The target was the pyridoxamine 5'-phosphate oxidase family protein from Actinomadura geliboluensis.

Target sequence: MSEELQRLDPAVCLTLLQQVAVGRIAWAQDDGTVTVLPVNFVMDGETVVFATAPGAKLEAVRGGRPLTFEADDLEPALRTAWSILITGHADIVTDPSETERLRKLPLTPWIHSPKDSFVRLTPRHISGRRIPLHPGGVTTEHINPTNDST

Starting minibinder: MDVYRIRNANGDYALVFIDKLPSGQYVVGLSGFKNLDAIVNVIPESLNNKVESLDKKGDVREILEIYLLERQSFDNLPEDEKKYVRRKMLEILQ

Predicted complex (target, then binder):
């Protein structure tokens, strides 16, 4: 009751990440600026998987740049939200049997080219924060079940 | 089915729908979103007894906490049940 911002255990973070399909990948450039780009992703076990065309994301992975992944969700009517950060190591998936398996995950509608690569981010650190459903921030009223017929 | 009205400090409000499908799964719907399919979700079957007990007591706050943390897409429900849920939501939102 005394804290508005709740720290989330990693297991809870992994469960929440299954509820959303869009996150962001971020990395630092040589000049110190940070690039942030959206990705469609899926959780594969405890790893984050996304598909990407050739471009900046893939070059960052090939260059061995440390990547940060972020995802979040907001429920405005309930004034609750969460955000999750994952840092870790990213690899391009090259094994053909793994590539075929990954094509069957819920990412498939977003992939339009065999030139797209799967990237797997293996977490080194997972942190999450949540604004919980506030006890005094909402009031509830039970209405009669179904106002209409039957 | 149980329907609750939730009101925040700004005076905004939403309706919460809690129903048990013939398959035995609980669904929870929350009005106020643009996409009706995005506002209705299923609760994992392992939590059915807990949700049933909370629903009988009217402890909607705890049901909402479960919904927010454990919800799953209803896309895998049989088409009959998906159509039923969509129709029910539209009736309540009118």
């Amino acid at each position: 009751m005394s804290e508005e911002l709740q720290r989330l255990d990693p297991a809870v973070c992994l469960t929440l990440l299954q509820q959303v399909a869009v996150g962001r990948i971020a990395w630092a450039q040589d000049d110190g600026t940070v690039t942030v780009l959206p990705v469609n992703f899926v959780m594969d076990g405890e790893t984050v998987v996304f598909a990407t065309a050739p471009g900046a994301k893939l070059e960052a992975v090939r260059g061995g740049r440390p990547l940060t992944f972020e995802a979040d969700d907001l429920e405005p009517a309930l004034r609750t939200a969460w955000s999750i950060l994952i840092t870790g190591h990213a690899d391009i998936v090259t094994d053909p049997s793994e590539t075929e398996r990954l094509r069957k995950l819920p990412l498939t509608p977003w992939i339009h080219s065999p030139k797209d690569s799967f990237v797997r981010l293996t977490p080194r650190h997972i942190s999450g924060r949540r604004i919980p459903l506030h006890p005094g921030g909402v009031t509830t009223e039970h209405i009669n079940p179904t106002n209409d017929s039957t | 089915m149980d329907v609750y009205r939730i009101r925040n400090a700004n005076g905004d409000y939403a309706l919460v729908f809690i129903d048990k499908l013939p398959s035995g799964q609980y669904v929870v719907g929350l009005s106020g979103f643009k996409n009706l399919d995005a506002i209705v979700n299923v609760i994992p079957e392992s939590l059915n007894n807990k949700v049933e007990s909370l629903d009988k007591k009217g402890d909607v706050r705890e049901i909402l906490e479960i919904y927010l943390l454990e919800r799953q897409s209803f896309d895998n429900l049989p088409e009959d049940e998906k159509k039923y849920v969509r129709r029910k939501m539209l009736e309540i939102l009118q």

All structures and effects on binding were computed predictions, not measurements.

## Mutant 1

D12E changed a binder residue with no steady target contact. R61L replaced an arginine that hydrogen-bonded to the backbone of target L133 and lay against P135. The mutant ranked better than the start and became the incumbent. L61 rested on target L133, P135 and V138, while E12 only grazed target P76 and A77. Leucine probably suited that nonpolar patch, although neither substitution was tested alone.

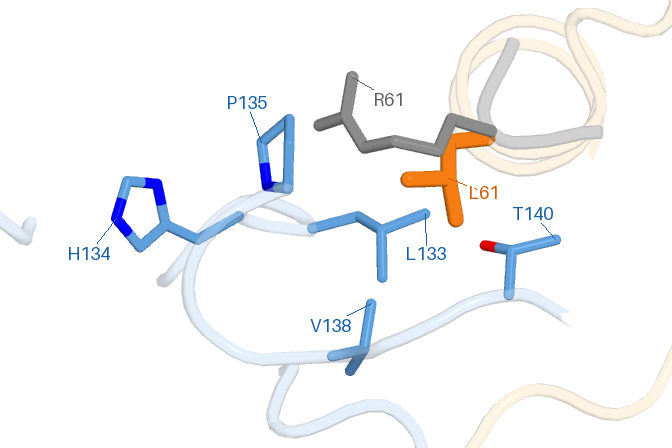
R61L near target L133, P135 and V138, with the old side chain gray, the new one orange and target residues blue. Each close-up shows one of several predicted models, with close polar atoms joined by dashes; a bond that most other predictions lack is treated as absent in the text.

## Mutant 2

Y4R and R5K altered the binder's first strand, where Y4 touched target H142 and R5 paired with target E141 through both backbone and salt bridge. L64A shortened a helix residue lying on target L78 and L133, and R71Y replaced a partner of target Q19 and D73. This combination ranked far worse. No reliable complex emerged, so the damage could not be traced to one substitution.

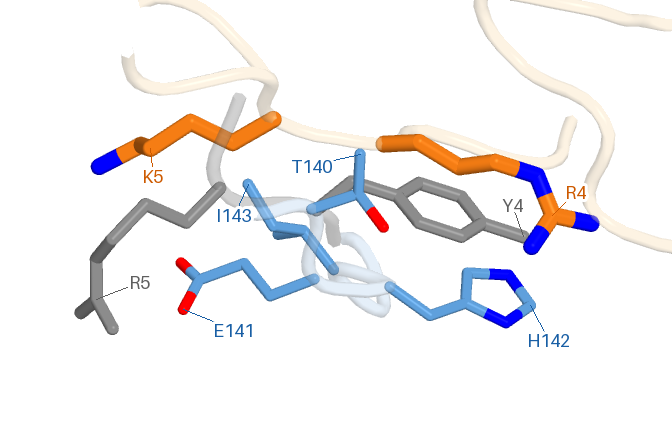
R5K and Y4R beside target T140 to I143.

## Mutant 3

L68I and L69M lay in the binder's second helix, where L68 hydrogen-bonded through its backbone to target Q19 and L69 leaned on target R130. Binding was predicted to be weaker. I68 kept the bond and reached target L133, while M69 added target L16. These extra contacts did not explain the decline.

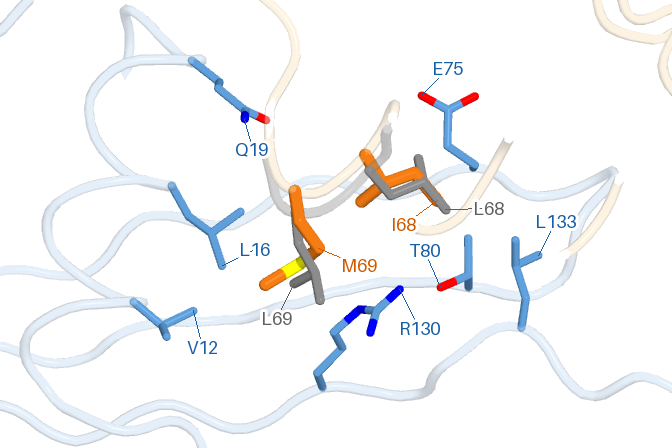
L69M and L68I among target L16, Q19, R130 and L133.

## Mutant 4

D2I removed a strand side chain hydrogen-bonded to target H142. In the helix, V60H, L64Y and L68H changed residues that met target T140, the L78/L133 pair and Q19, respectively. The mutant ranked far worse than the incumbent and could not be placed with confidence. The bulkier rings may have crowded the helix face.

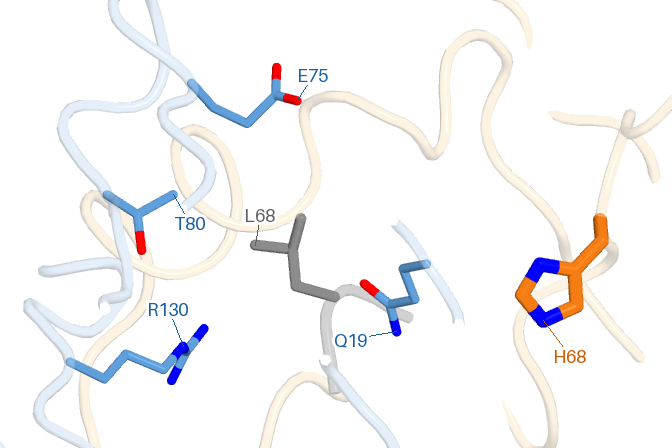
L68H laid onto the earlier design's pose, near target Q19, E75, T80 and R130.

## Mutant 5

A9E replaced a loop alanine that brushed target G137, and L68Y replaced the leucine whose backbone bonded to target Q19. Predicted to bind more tightly, this mutant became the incumbent. E9 formed a salt bridge with target R79 and a backbone hydrogen bond with G137. Y68 kept its bond and spread over target E75, L78, T80 and L133, while binder F33 also gained contacts. Either charge pairing or the ring's broader packing could have accounted for the gain.

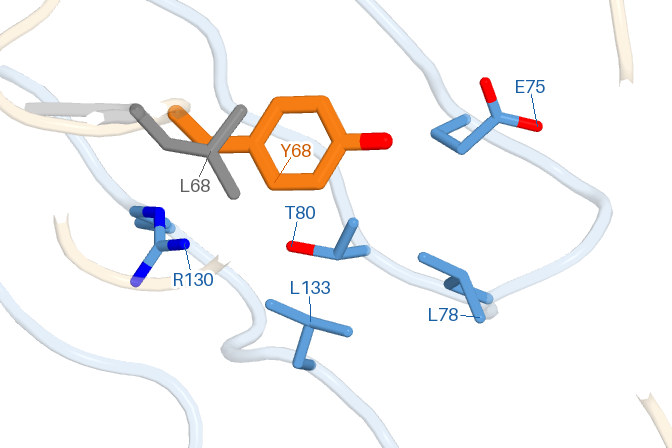
L68Y beside target E75, L78, T80 and L133.

## Mutant 6

R7I and N8E changed strand residues bonded to the backbones of target T139 and A77. E9K reversed the charge facing target R79, and F33M removed a ring resting on target E75, A77 and L78. The result ranked far worse, with no trustworthy binding arrangement. Repulsion between binder K9 and target R79 was one possible cause.

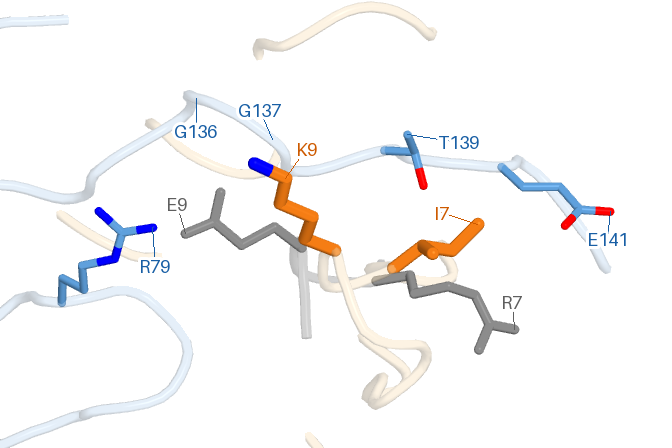
E9K and R7I laid onto the earlier design's pose, near target R79, G137 and T139.

## Mutant 7

K34T replaced a loop lysine that formed a salt bridge with target D73 and bonded to the L74 backbone. E62D shortened a helix residue without a steady partner. Predicted binding was much weaker. Neither new residue held on to the target, which suggested that the positive charge near target D73 had mattered.

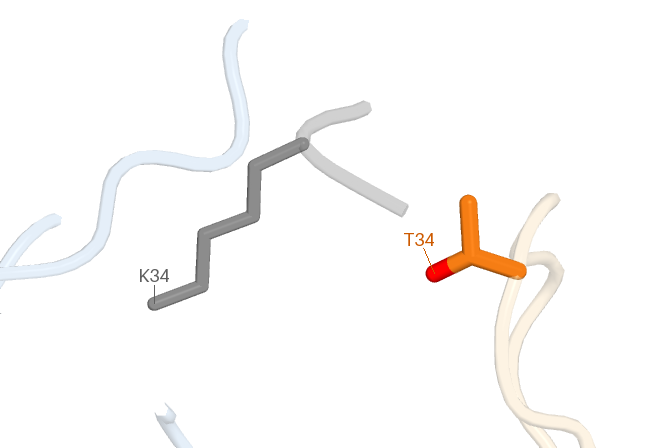
K34T, with the old binder laid onto the new pose and no target residue close enough to draw.

## Mutant 8

R5K changed the arginine that paired with target E141 and lay on I143, while I92T changed a third-helix residue skimming target N144. The pair ranked far worse and gave no dependable model of the complex. Lysine may have lacked the reach and hydrogen bonding of arginine, but threonine could also have disturbed the binder's fold.

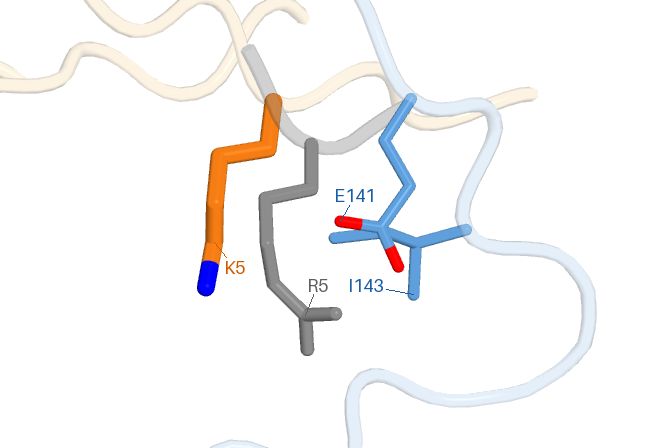
R5K next to target E141 and I143.

## Mutant 9

N35R and N41F replaced asparagines with no lasting target contact. L69E changed the leucine on target R130, and R71A removed a side chain bonded to target Q19 and D73. This mutant ranked better, and all four substitutions were carried forward.

The binder shifted on the target. R35 formed a salt bridge with target D73, and E69 with target R130. F41 settled against target T15, L16 and Q19, and A71 also met T15. Binder R35 and F41 plausibly took over the duties of R71.

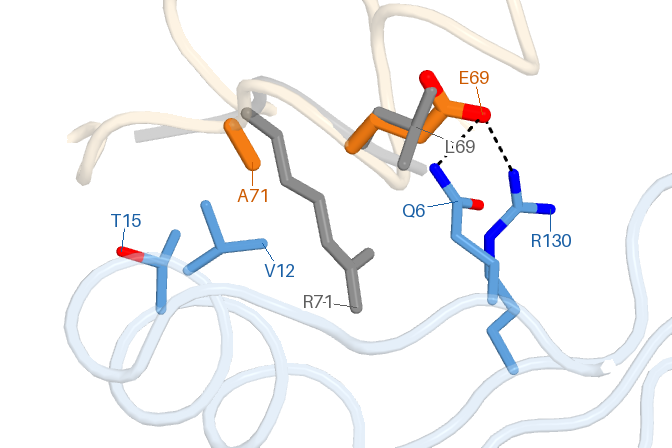
L69E and R71A near target Q6, T15 and R130, with the old binder laid onto the new pose.

## Mutant 10

Y13E changed a strand residue grazing target A77, Y67W replaced a helix residue hydrogen-bonded to target Q19, and E69R reversed the charge paired with target R130. Tighter binding was predicted, making this the new incumbent.

E13 remained peripheral, W67 had no steady contact, and R69 touched target Q6 while sitting near the like charge of R130. None of this explained the gain. The benefit may have been indirect, since binder R35 added a salt bridge to target E75 and a hydrogen bond to the L74 backbone.

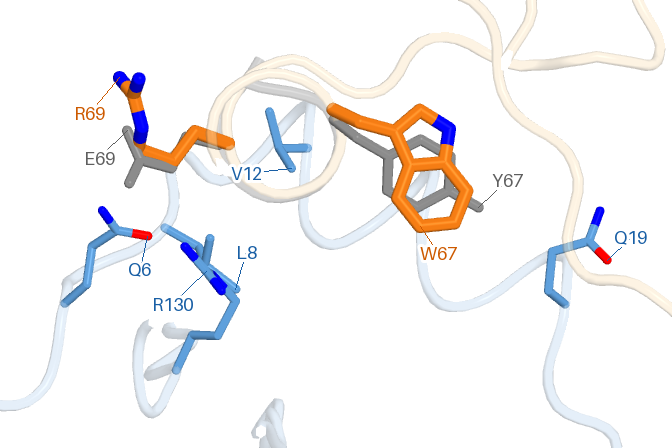
E69R and Y67W with target Q6, V12, Q19 and R130.

## Mutant 11

V60A trimmed the valine on target T140, and Y68K removed the ring now lying against target T80, W82 and R130. The mutant was predicted to bind far more weakly. Both new side chains made only glancing contacts, so the helix had probably lost useful packing.

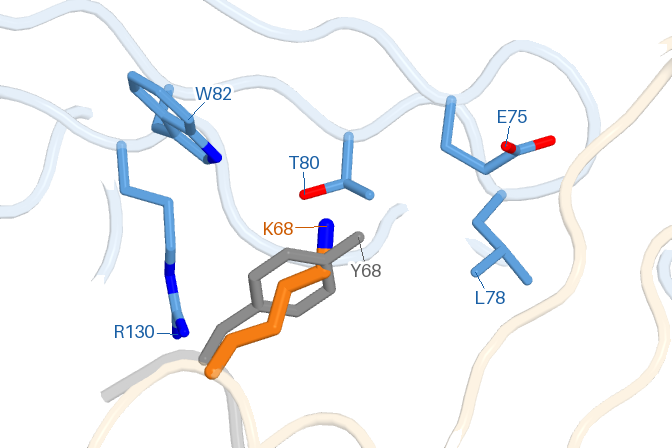
Y68K facing target T80, W82 and R130.

## Mutant 12

E13V changed a residue at the edge of target A77, and F33L one that touched target P76 and bonded through its backbone to E75. E65Q neutralized a partner of target R130, P132 and L133, while S73N replaced a serine bonded to target Q18. Together they ranked far worse. V13 stayed marginal and N73 kept its bond, but L33 lost contact and Q65 merely rested on target L133. Losing the salt bridge to R130 or the aromatic packing was the likeliest cause.

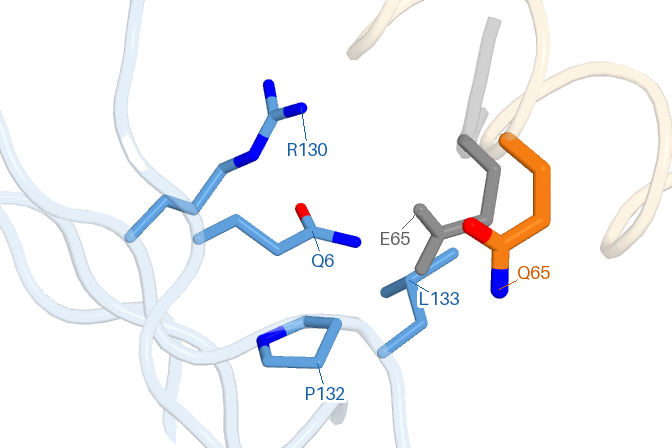
E65Q near target R130, P132 and L133.

## Mutant 13

E9Q altered the residue on target G137, and A14P a strand residue brushing target E75 and A77. F33V removed the ring on target P76, and R35E reversed the charge facing target D73 and E75. Much weaker binding was predicted. Q9 kept its backbone bond and P14 met target A77, but V33 and E35 disengaged. The acidic target patch probably repelled E35, and proline may also have strained the strand.

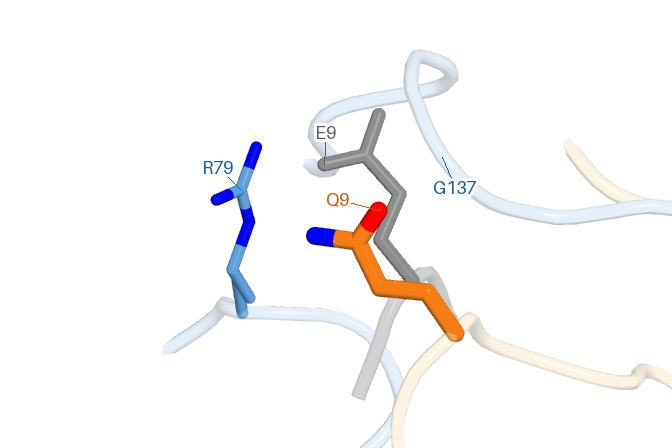
E9Q beside target R79 and G137.

## Mutant 14

R7L changed a residue paired by its backbone with target T139, and E70R one in faint contact with target V12. The mutant ranked worse. Both contacts persisted, leaving no clear explanation, although binder I6 lost its packing against target T140.

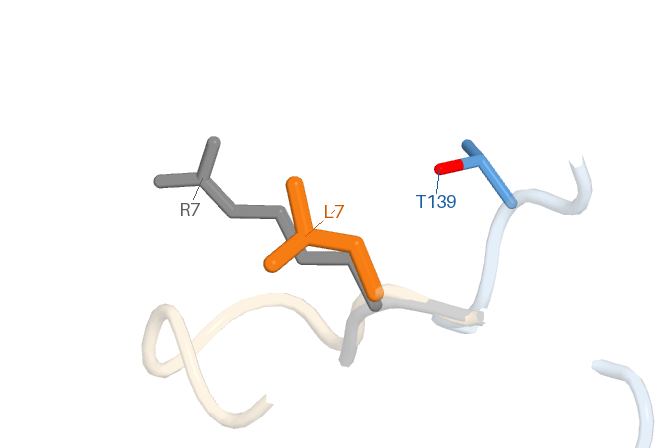
R7L alongside target T139.

## Mutant 15

R35N removed the arginine holding target D73, L74 and E75, and S73V replaced the serine bonded to target Q18. This pair ranked far worse than the incumbent. N35 only skimmed target Q19 and P106, V73 lost the hydrogen bond, and binder F33 left target E75 and P76. The loop had apparently lost an electrostatic anchor, though S73V may have contributed.

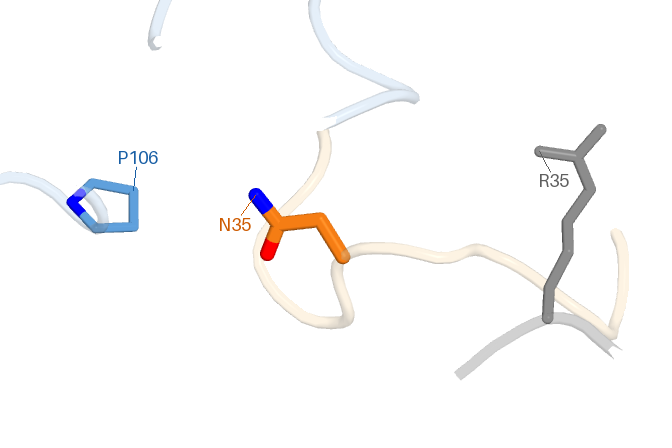
R35N near target P106, with the old binder laid onto the new pose.

## What the target favored

Mutant 10 was the best design and ranked far better than the start. It carried A9E, D12E, Y13E, N35R, N41F, R61L, Y67W, L68Y, L69R and R71A.

Final sequence: MDVYRIRNENGEEALVFIDKLPSGQYVVGLSGFKRLDAIVFVIPESLNNKVESLDKKGDVLEILEIWYREAQSFDNLPEDEKKYVRRKMLEILQ

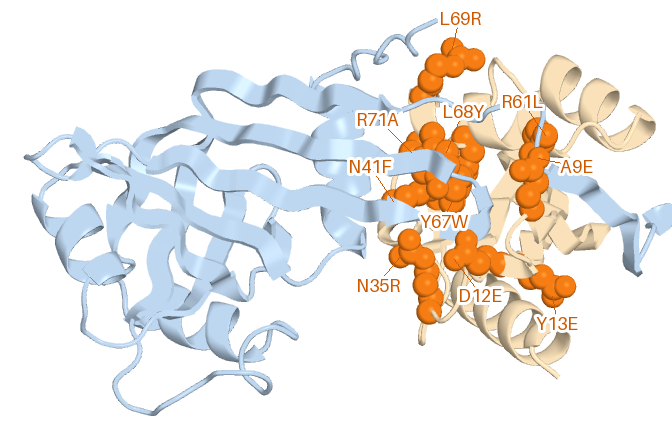
The final complex, with the target pale blue, the binder pale orange and side chains that differ from the start as orange spheres.

The predictions favored a binder strand whose residues 3, 5 and 7 paired by backbone with target I143, E141 and T139, with arginine at 5 supplying a salt bridge. On the binder helix, they favored nonpolar side chains at 60, 61 and 64, glutamate at 65 opposite target R130, and tyrosine at 68 against target T80 and W82. Binder position 69 accepted either charge. Elsewhere, the preferred binder had phenylalanines at 33 and 41, against target P76 and the helix around L16, and arginine at 35 facing acidic target D73 and E75.

Because substitutions always came in groups, these preferences remained inferences. The predictions argued against removing positive charge from the binder's 34–35 loop, trading R5 for lysine, neutralizing E65, shrinking V60 or L64, and giving up F33 or Y68.